# Tuning a nanobody against the chaperone HybE

The target was a HybE-family [NiFe] hydrogenase assembly chaperone from Pseudomonadota.

Target sequence: MIKTNAPTTQNPQSEEPWAPNPAQRLERGFNRIWQTRMQGLPMLHPRVHVQAVGFHKWKYFWLGIIVTPWCMNVILAKGQPSKWKSIPEGRRLHYPFPAGIYDFISVKDRILGEYQMCSLMSPLEEVVSDHDMAVEIAKAALEELMKPEQEPELGEPIPAIQPEVDPETIEKAVETAINRPISRRSFLRPKATQEEQES

Starting nanobody, numbered sequentially along the chain: DVQLVESGGGLVQPGGSLRLSCAASGFISRTTFMGWFRQAPGKEREFIGTILVKNGTTWYAVSEKGRFTISRDNSKNTLYLQMNSLRPEDTAVYYCARLVFRRGKLFKLYWGQGTLVTVSS

Predicted starting complex, target first:
């Protein structure tokens, strides 16, 4: 990209007013959704509340993360109005971050307005101890998005416990990892592949 | 190639102490969270706590009452769980876990093989 809205030197005549930072609006909107659409649902984390984390200018967008009792999502919102393209709700978009290409989904909501989002965690995992930890996870994710040339993945990570497991699929995944000529994958059959299925 | 291998489990008397180790092979980034979970027979897996590699900040499950301490030795790439004042209810398989940020998914939790702790007279 030859020119972006994030240069250190700015051309006064090409600079347009940005849309306001959406953090407070999104916090109010998600709180309203919590009080209405999400009330009483079993997936609500009991110790996490709504907070917008790390909203800042990035390219033509406001970029940040919204933390709620039911989800943690990366948000791209209108920054420079002339660069924002309204896209039908539910459309998938690919955005190149320094860390790689990420899939975003367009959102158009009566309360929240329009933005693009990438799910970081939905629903929140029980490993999220409290709100402060949720905020630290969000900060870490923002850092990871901006790391160019991601550290090589040394083999496939051991899979998390999966709610539904096809034994044949698991055997094929393990066999593939064992048959690779490089030690990039674990040869100590991951617990998630075999033992976690029994729990 | 990242592997998590727990060790240090065994039989211990009530009121005793035990230190579990989790050896991690391969590269661990500064933004990594690592933690401990356990699963007692017939029960769901229970979160114990986690540590952020970057600065050593720890978080513990609300139910944890300060008997367990998580620490990490960066020079040996090893995560520890110090367990004190052990009770029969602490009998479980203890798992080391790693929170990993991946391309296309910003969060995923990965597990070791587990080590058995039995607290009994």
């Amino acid at each position: 990209m030859i020119k972006t809205n994030a240069p250190t030197t700015q051309n006064p005549q090409s600079e347009e007013p940005w849309a306001p930072n959406p953090a407070q609006r999104l916090e109010r909107g998600f709180n309203r959704i919590w009080q209405t659409r999400m009330q009483g649902l079993p997936m609500l984390h009991p110790r996490v509340h709504v907070q917008a984390v790390g909203f800042h200018k990035w390219k033509y967008f406001w970029l940040g993360i919204i933390v709620t009792p039911w989800c943690m999502n990366v948000i791209l919102a209108k920054g420079q109005p002339s660069k924002w393209k309204s896209i039908p709700e539910g459309r998938r978009l690919h955005y190149p971050f320094p860390a790689g290409i990420y899939d975003f989904i367009s959102v158009k909501d009566r309360i929240l307005g329009e933005y693009q989002m990438c799910s970081l965690m939905s629903p929140l995992e029980e490993v999220v101890s409290d709100h402060d930890m949720a905020v630290e996870i969000a900060k870490a994710a923002l850092e990871e998005l901006m790391k160019p040339e991601q550290e090589p993945e040394l083999g496939e990570p051991i899979p998390a416990i999966q709610p539904e497991v096809d034994p044949e699929t698991i055997e094929k995944a393990v066999e593939t990892a064992i048959n690779r000529p490089i030690s990039r994958r674990s040869f100590l059959r991951p617990k998630a592949t075999q033992e976690e299925q029994e729990s | 190639d990242v592997q998590l291998v727990e060790s240090g489990g065994g039989l211990v008397q009530p009121g005793g102490s035990l230190r579990l180790s989790c050896a991690a092979s391969g590269f661990i980034s500064r933004t990594t969270f690592m933690g401990w979970f356990r699963q007692a027979p017939g029960k769901e897996r229970e979160f114990i706590g986690t540590i952020l590699v970057k600065n050593g900040t720890t978080w513990y499950a609300v139910s944890e009452k300060g008997r367990f301490t998580i620490s990490r030795d960066n020079s040996k790439n090893t995560l520890y769980l110090q367990m004190n004042s052990l009770r029969p209810e602490d009998t479980a398989v203890y798992y080391c876990a790693r929170l990993v940020f991946r391309r296309g998914k910003l969060f995923k939790l990965y597990w070791g093989q587990g080590t058995l702790v039995t607290v009994s007279s």

All structures and binding effects here were computed, and only experiments could confirm them.

## Round 1: Trp59Lys

The binder's Trp59, in CDR2, lay against target Met133 and Glu136. Swapping it for lysine made predicted affinity far lower, and the complex could no longer be modelled reliably. A positive charge might have suited Glu136, but a thin, flexible chain probably could not replace the broad indole ring.

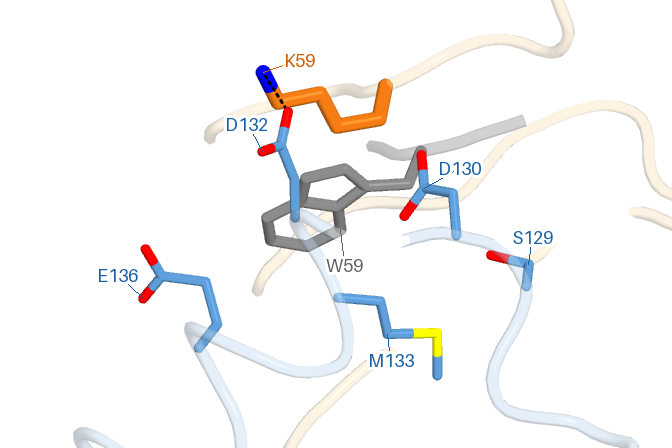
Trp59Lys, with the old side chain in gray, the new one in orange and target residues, including Met133 and Glu136, in blue. Dashes in these pictures mark polar contacts in a single prediction; the text counts only contacts that most of the models share.

## Round 2: Gly26Ala

Gly26, in the binder's CDR1, had no lasting contact with the target. With alanine there, predicted affinity was about the same, and the starting design remained the running best. The pose shifted, but alanine found no steady partner either, suggesting that the extra methyl group had little to do.

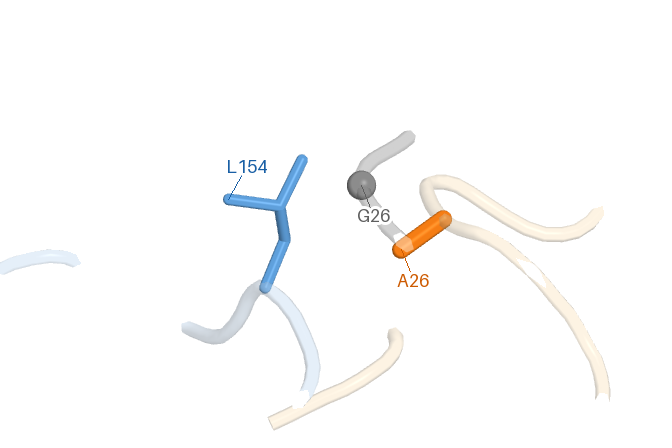
Gly26Ala, shown with target Leu154.

## Round 3: Phe101His

The binder's Phe101, in CDR3, rested on Ala140, Ala141 and Glu144 of a target helix. Histidine left predicted affinity essentially unchanged and was not kept.

In a shifted pose, the new ring instead touched and hydrogen-bonded to target Tyr102. Binder Leu99, Leu106 and Leu109 also picked up target Met121, Ser119 and Glu125, respectively. These gains may have offset the packing lost on the helix.

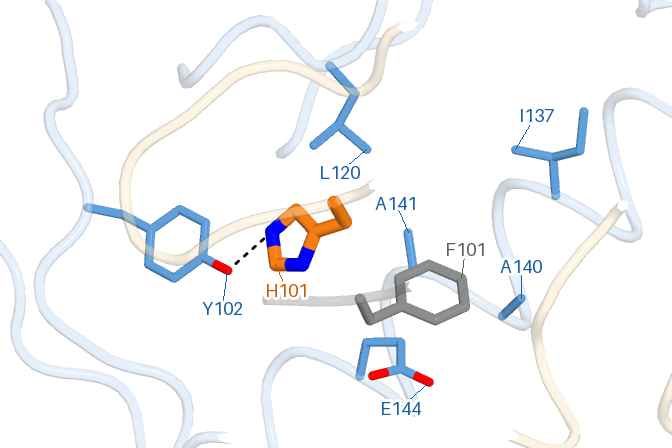
Phe101His among target Tyr102, Ala140, Ala141 and Glu144.

## Round 4: Trp59Thr

Threonine replaced the binder tryptophan that covered target Met133 and Glu136. Predicted affinity was much lower, and no dependable pose emerged. The short, branched side chain likely fell short of the surface that the indole had reached.

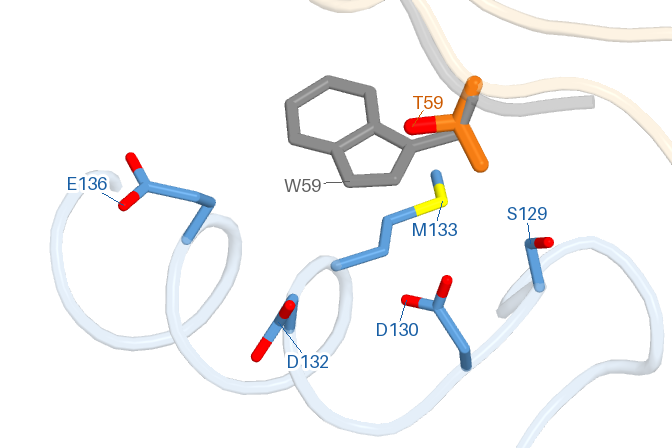
Trp59Thr laid onto the earlier design's pose, beside target Met133 and Glu136.

## Round 5: Thr31Asn

In CDR1, binder Thr31 touched target Ala140, Glu143 and Glu144 and hydrogen-bonded to Glu144. Asparagine gave higher predicted affinity, and this variant became the running best.

Asn31 kept the bond to Glu144 and added one to Glu143. Its amide reaches farther than threonine's hydroxyl and can donate to neighboring carboxylates, which plausibly explained the gain. The pose also shifted, with binder Phe101 leaving target Ala140 and meeting Tyr102 and Leu145.

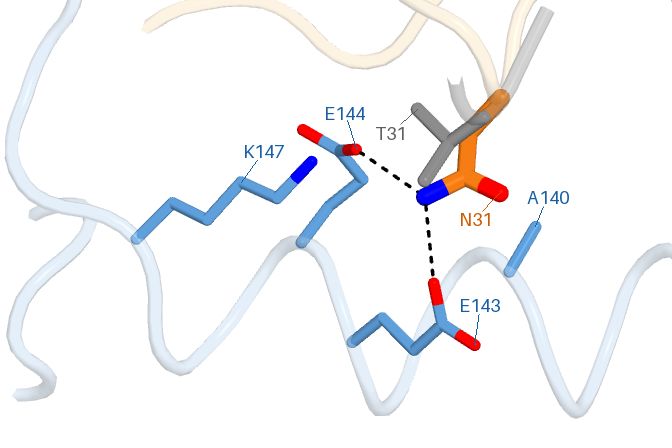
Thr31Asn beside target Ala140, Glu143 and Glu144.

## Round 6: Lys54Tyr

Binder Lys54, in CDR2, formed a salt bridge with target Glu143. When tyrosine took its place, predicted affinity fell far below that of the running best. No trustworthy pose was available to inspect, but a bulky neutral ring presumably forfeited the attraction to this acidic helix.

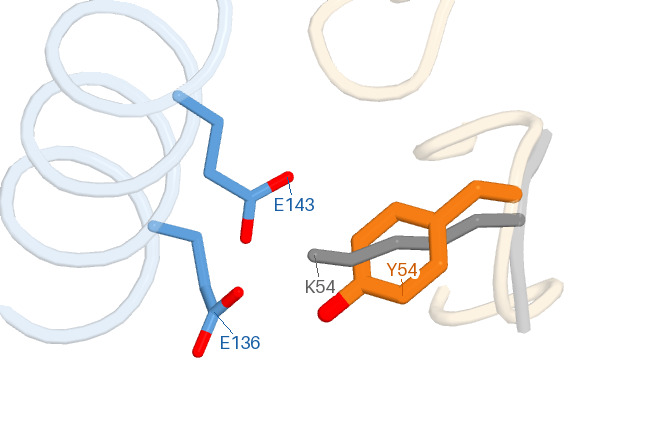
Lys54Tyr laid onto the earlier design's pose, with target Glu136 and Glu143.

## Round 7: Arg30Trp

Arg30, in the binder's CDR1, held no consistent contact with the target. Tryptophan there sent predicted affinity sharply lower and left the binder's placement uncertain. Direct contacts did not explain this. Arginine may have offered longer-range attraction to the target's glutamates, or tryptophan may have distorted the loop.

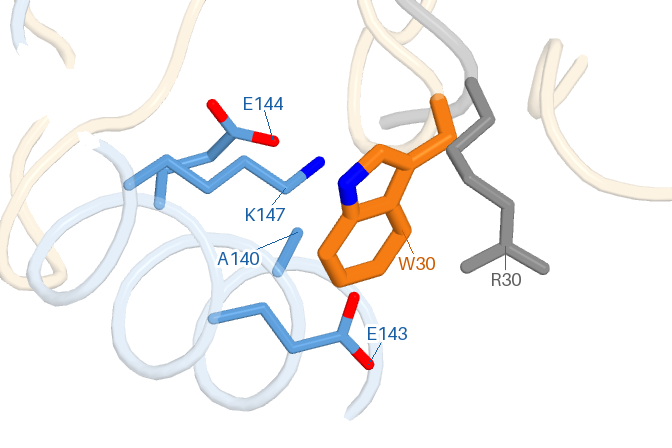
Arg30Trp laid onto the earlier design's pose, with target Glu143, Glu144 and Lys147.

## Round 8: Asn31Lys

Binder Asn31, hydrogen-bonded to target Glu143 and Glu144, was swapped for lysine. The result was far lower predicted affinity, with no convincing model of the complex. Although its charge complemented the glutamates, lysine was perhaps too long for a site so close to the helix, and unable to copy the amide's bonding geometry.

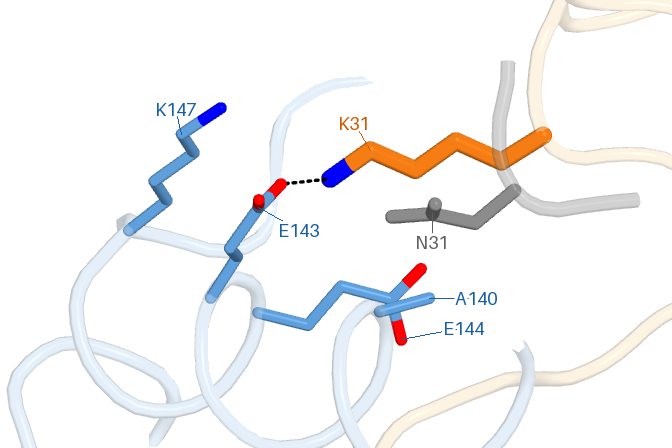
Asn31Lys with target Glu143, Glu144 and Lys147.

## Round 9: Asn31Phe

The same binder asparagine, which sat over target Ala140 while bonding to the glutamates, became phenylalanine. Predicted affinity came out much lower.

The ring still lay against target Ala140, Glu143 and Glu144, but the hydrogen bonds were gone. As the pose moved, binder Trp111 reached target Glu126 and binder Val62 left target Arg47. Packing alone apparently could not stand in for the polar bonds.

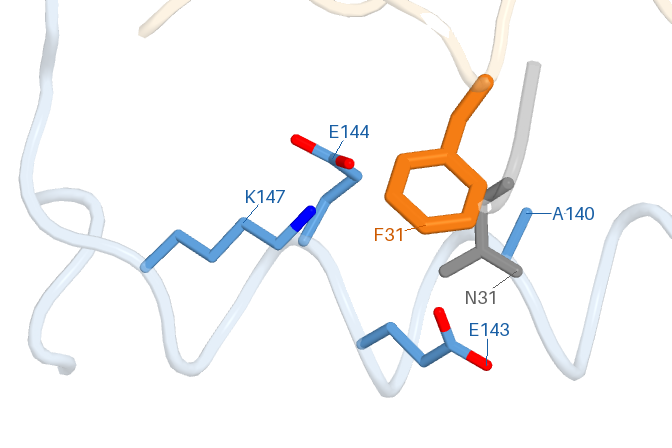
Asn31Phe beside target Ala140, Glu143 and Glu144.

## Round 10: Ile28Leu

Binder Ile28, in CDR1, only grazed target Glu153. Predicted affinity hardly moved with leucine, so the swap was set aside. The pose shifted and Leu28 had no steady partner, consistent with a conservative change at the edge of the interface.

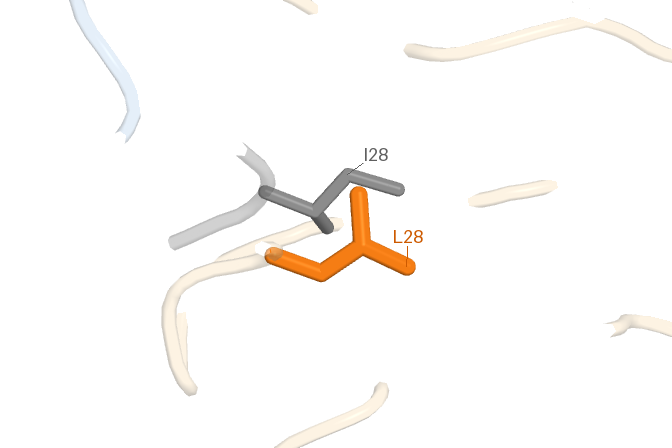
Ile28Leu, with no target residue near enough to be drawn.

## Round 11: Phe33Leu

The binder's Phe33, in CDR1, sat against Met133, Glu136 and Ile137 on the target helix. Leucine made predicted affinity far lower, and no pose could be assigned with confidence. Both residues are hydrophobic, so the size and flat face of the ring probably mattered.

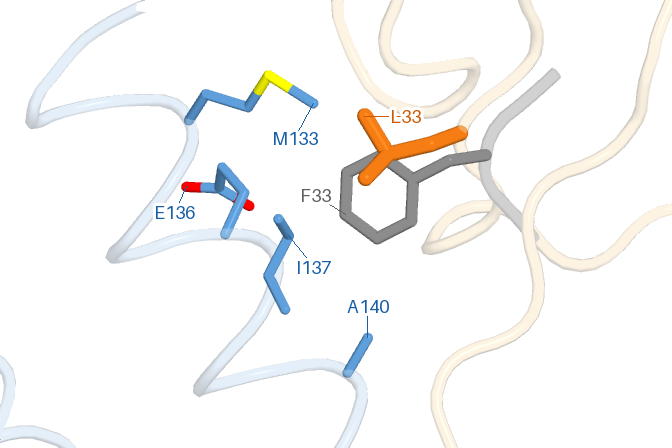
Phe33Leu among target Met133, Glu136, Ile137 and Ala140.

## Round 12: Phe27Tyr

This swap added a hydroxyl to binder Phe27, a CDR1 residue that leaned on target Glu153. Predicted affinity stayed roughly level, and the running best stood.

Tyr27 met target Gln150 instead. In the shifted pose, binder Lys108 hydrogen-bonded to the backbone of target Gln197, while binder Thr50 lost target Val127. This looked like an exchange of contacts of similar worth.

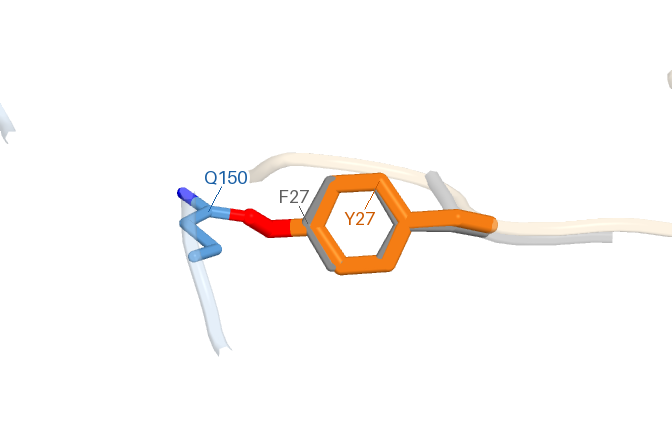
Phe27Tyr beside target Gln150, with the old binder laid onto the new pose.

## Round 13: Thr50Asn

Binder Thr50, in CDR2, touched target Val127 and Met133. Asparagine made no appreciable difference to predicted affinity and was not carried forward.

Asn50 stayed on Met133 and hydrogen-bonded to the backbone of Val127. However, the pose shifted, parting binder Val62 from target Arg47 and binder Phe101 from target Tyr102. Those losses may have cancelled any benefit from the bond.

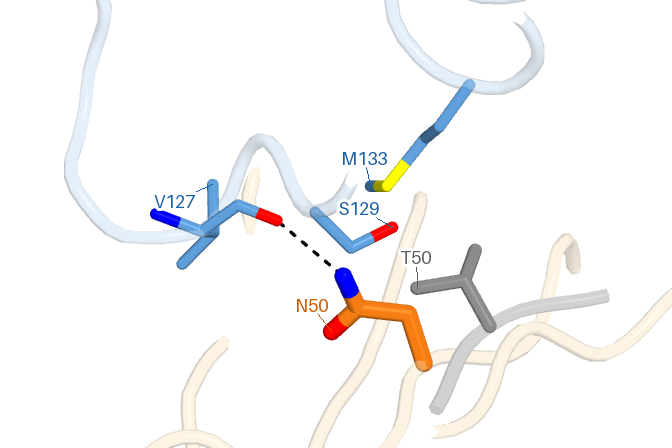
Thr50Asn with target Val127, Ser129 and Met133.

## Round 14: Phe107Ala

In the running best, the binder's CDR3 residue Phe107 contacted target Leu120, Ile137 and Ala141. Trimming it to alanine produced higher predicted affinity, and the swap joined Thr31Asn in the running best.

Ala107 retained only Leu120. As the pose adjusted, binder Phe101 returned to target Ala140, leaving Tyr102 and Leu145, and binder Leu106 reached target Val74. The large ring may have crowded its neighbors, so that removing it let CDR3 settle more comfortably.

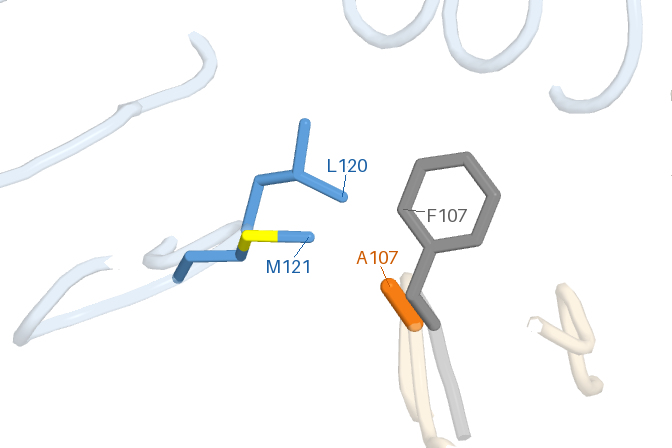
Phe107Ala beside target Leu120 and Met121, with the old binder laid onto the new pose.

## Round 15: Trp59Met

Methionine was tried in place of binder Trp59, which still lay on target Met133 and Glu136. Predicted affinity dropped steeply, and the modelled complex was unreliable. A flexible hydrophobic chain seemed a poor substitute for a wide, rigid ring.

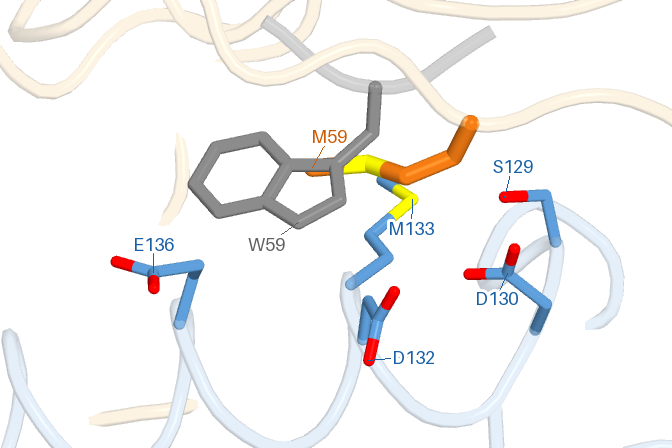
Trp59Met with target Asp132, Met133 and Glu136.

## Round 16: Trp59Phe

Here the binder's indole over target Met133 and Glu136 became a phenyl ring. Predicted affinity was far lower, so tryptophan stayed.

Phe59 touched both residues as well as target Asp132, but the pose shifted, separating binder Phe33 from target Ala140 and binder Thr50 from target Val127. Taken with lysine, threonine and methionine, this suggested that the full size and shape of the indole helped seat the binder.

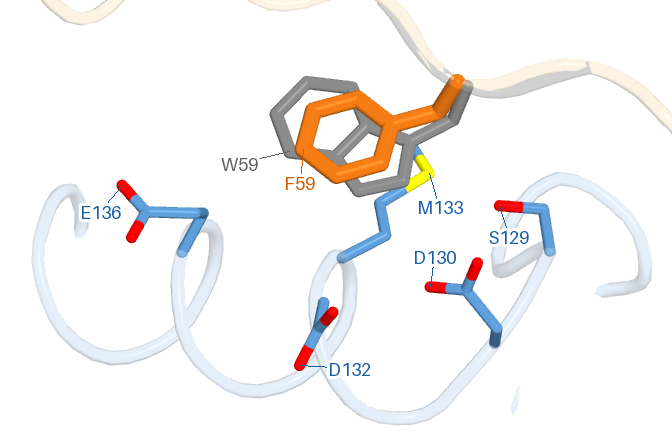
Trp59Phe beside target Asp132, Met133 and Glu136, with the old binder laid onto the new pose.

## Round 17: Leu106Pro

Binder Leu106, in CDR3, nestled among target Val74, Tyr102, Cys118, Leu120 and Leu145. With proline there, predicted affinity was higher, making this the new running best.

Pro106 itself touched only target Ser119, but the pose shifted and the surrounding backbone found partners. Binder Gly104 hydrogen-bonded to target Tyr102, and binder Ala107 formed a backbone-to-backbone hydrogen bond with Leu120 on a target strand. Proline restricts backbone rotation, and it may have held the loop in a shape suited to these bonds.

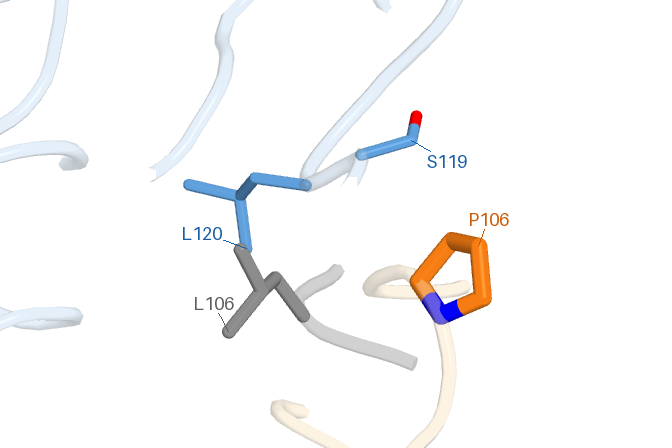
Leu106Pro beside target Ser119 and Leu120, with the old binder laid onto the new pose.

## Round 18: Arg103Tyr

Arg103, in the binder's CDR3, lay against target Glu149 and formed a salt bridge with it. Tyrosine gave lower predicted affinity and was not kept.

The new ring merely brushed target Tyr102. In the altered pose, binder Phe101 lost target Glu144, and binder Gly104 lost its bond to Tyr102. The salt bridge had probably helped position the loop as well as attract the target.

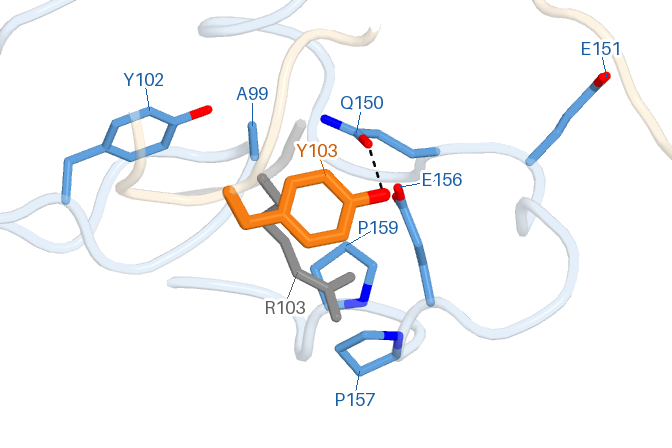
Arg103Tyr with target residues including Tyr102, Gln150 and Glu151.

## The best design

The best design overall was Thr31Asn/Leu106Pro/Phe107Ala, with far higher predicted affinity than the start and a confidently modelled interface.

Final sequence: DVQLVESGGGLVQPGGSLRLSCAASGFISRNTFMGWFRQAPGKEREFIGTILVKNGTTWYAVSEKGRFTISRDNSKNTLYLQMNSLRPEDTAVYYCARLVFRRGKPAKLYWGQGTLVTVSS

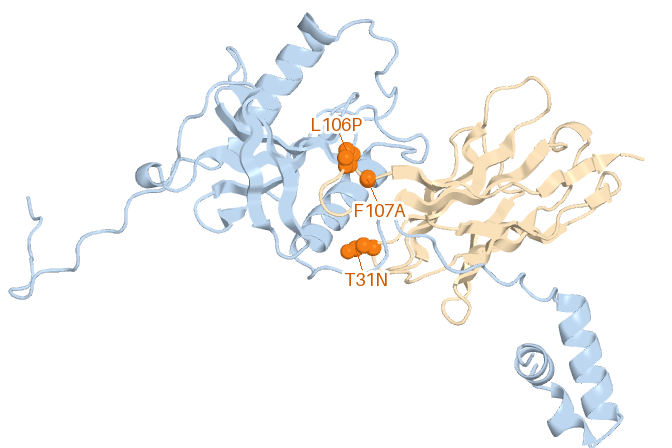
The whole final complex, with the target in pale blue, the binder in pale orange and the Thr31Asn/Leu106Pro/Phe107Ala side chains as orange spheres.

## What this target wants from a binder

The predictions favored aromatic cover along the target helix from Met133 to Glu144, supplied by binder Trp59, Phe33 and Phe101, although position 101 also tolerated histidine. For the target's acidic residues, they favored a compact hydrogen-bond donor at binder position 31, facing Glu143 and Glu144, and positive side chains at binder positions 54 and 103, facing Glu143 and Glu149.

Beside the target strand at Ser119 to Met121, binder Pro106 and Ala107 were preferred to larger hydrophobic residues, probably because they allowed backbone bonding. Binder framework residues Phe37, Arg45, Phe47 and Trp111 met the target loop around Glu126 and Val127, but were never varied.

The predictions argued against replacing binder Trp59, shrinking Phe33, putting a long or bulky residue at position 31, or exchanging Arg30, Lys54 or Arg103 for an aromatic ring. Modest swaps at binder positions 26, 27, 28 and 50 made little predicted difference.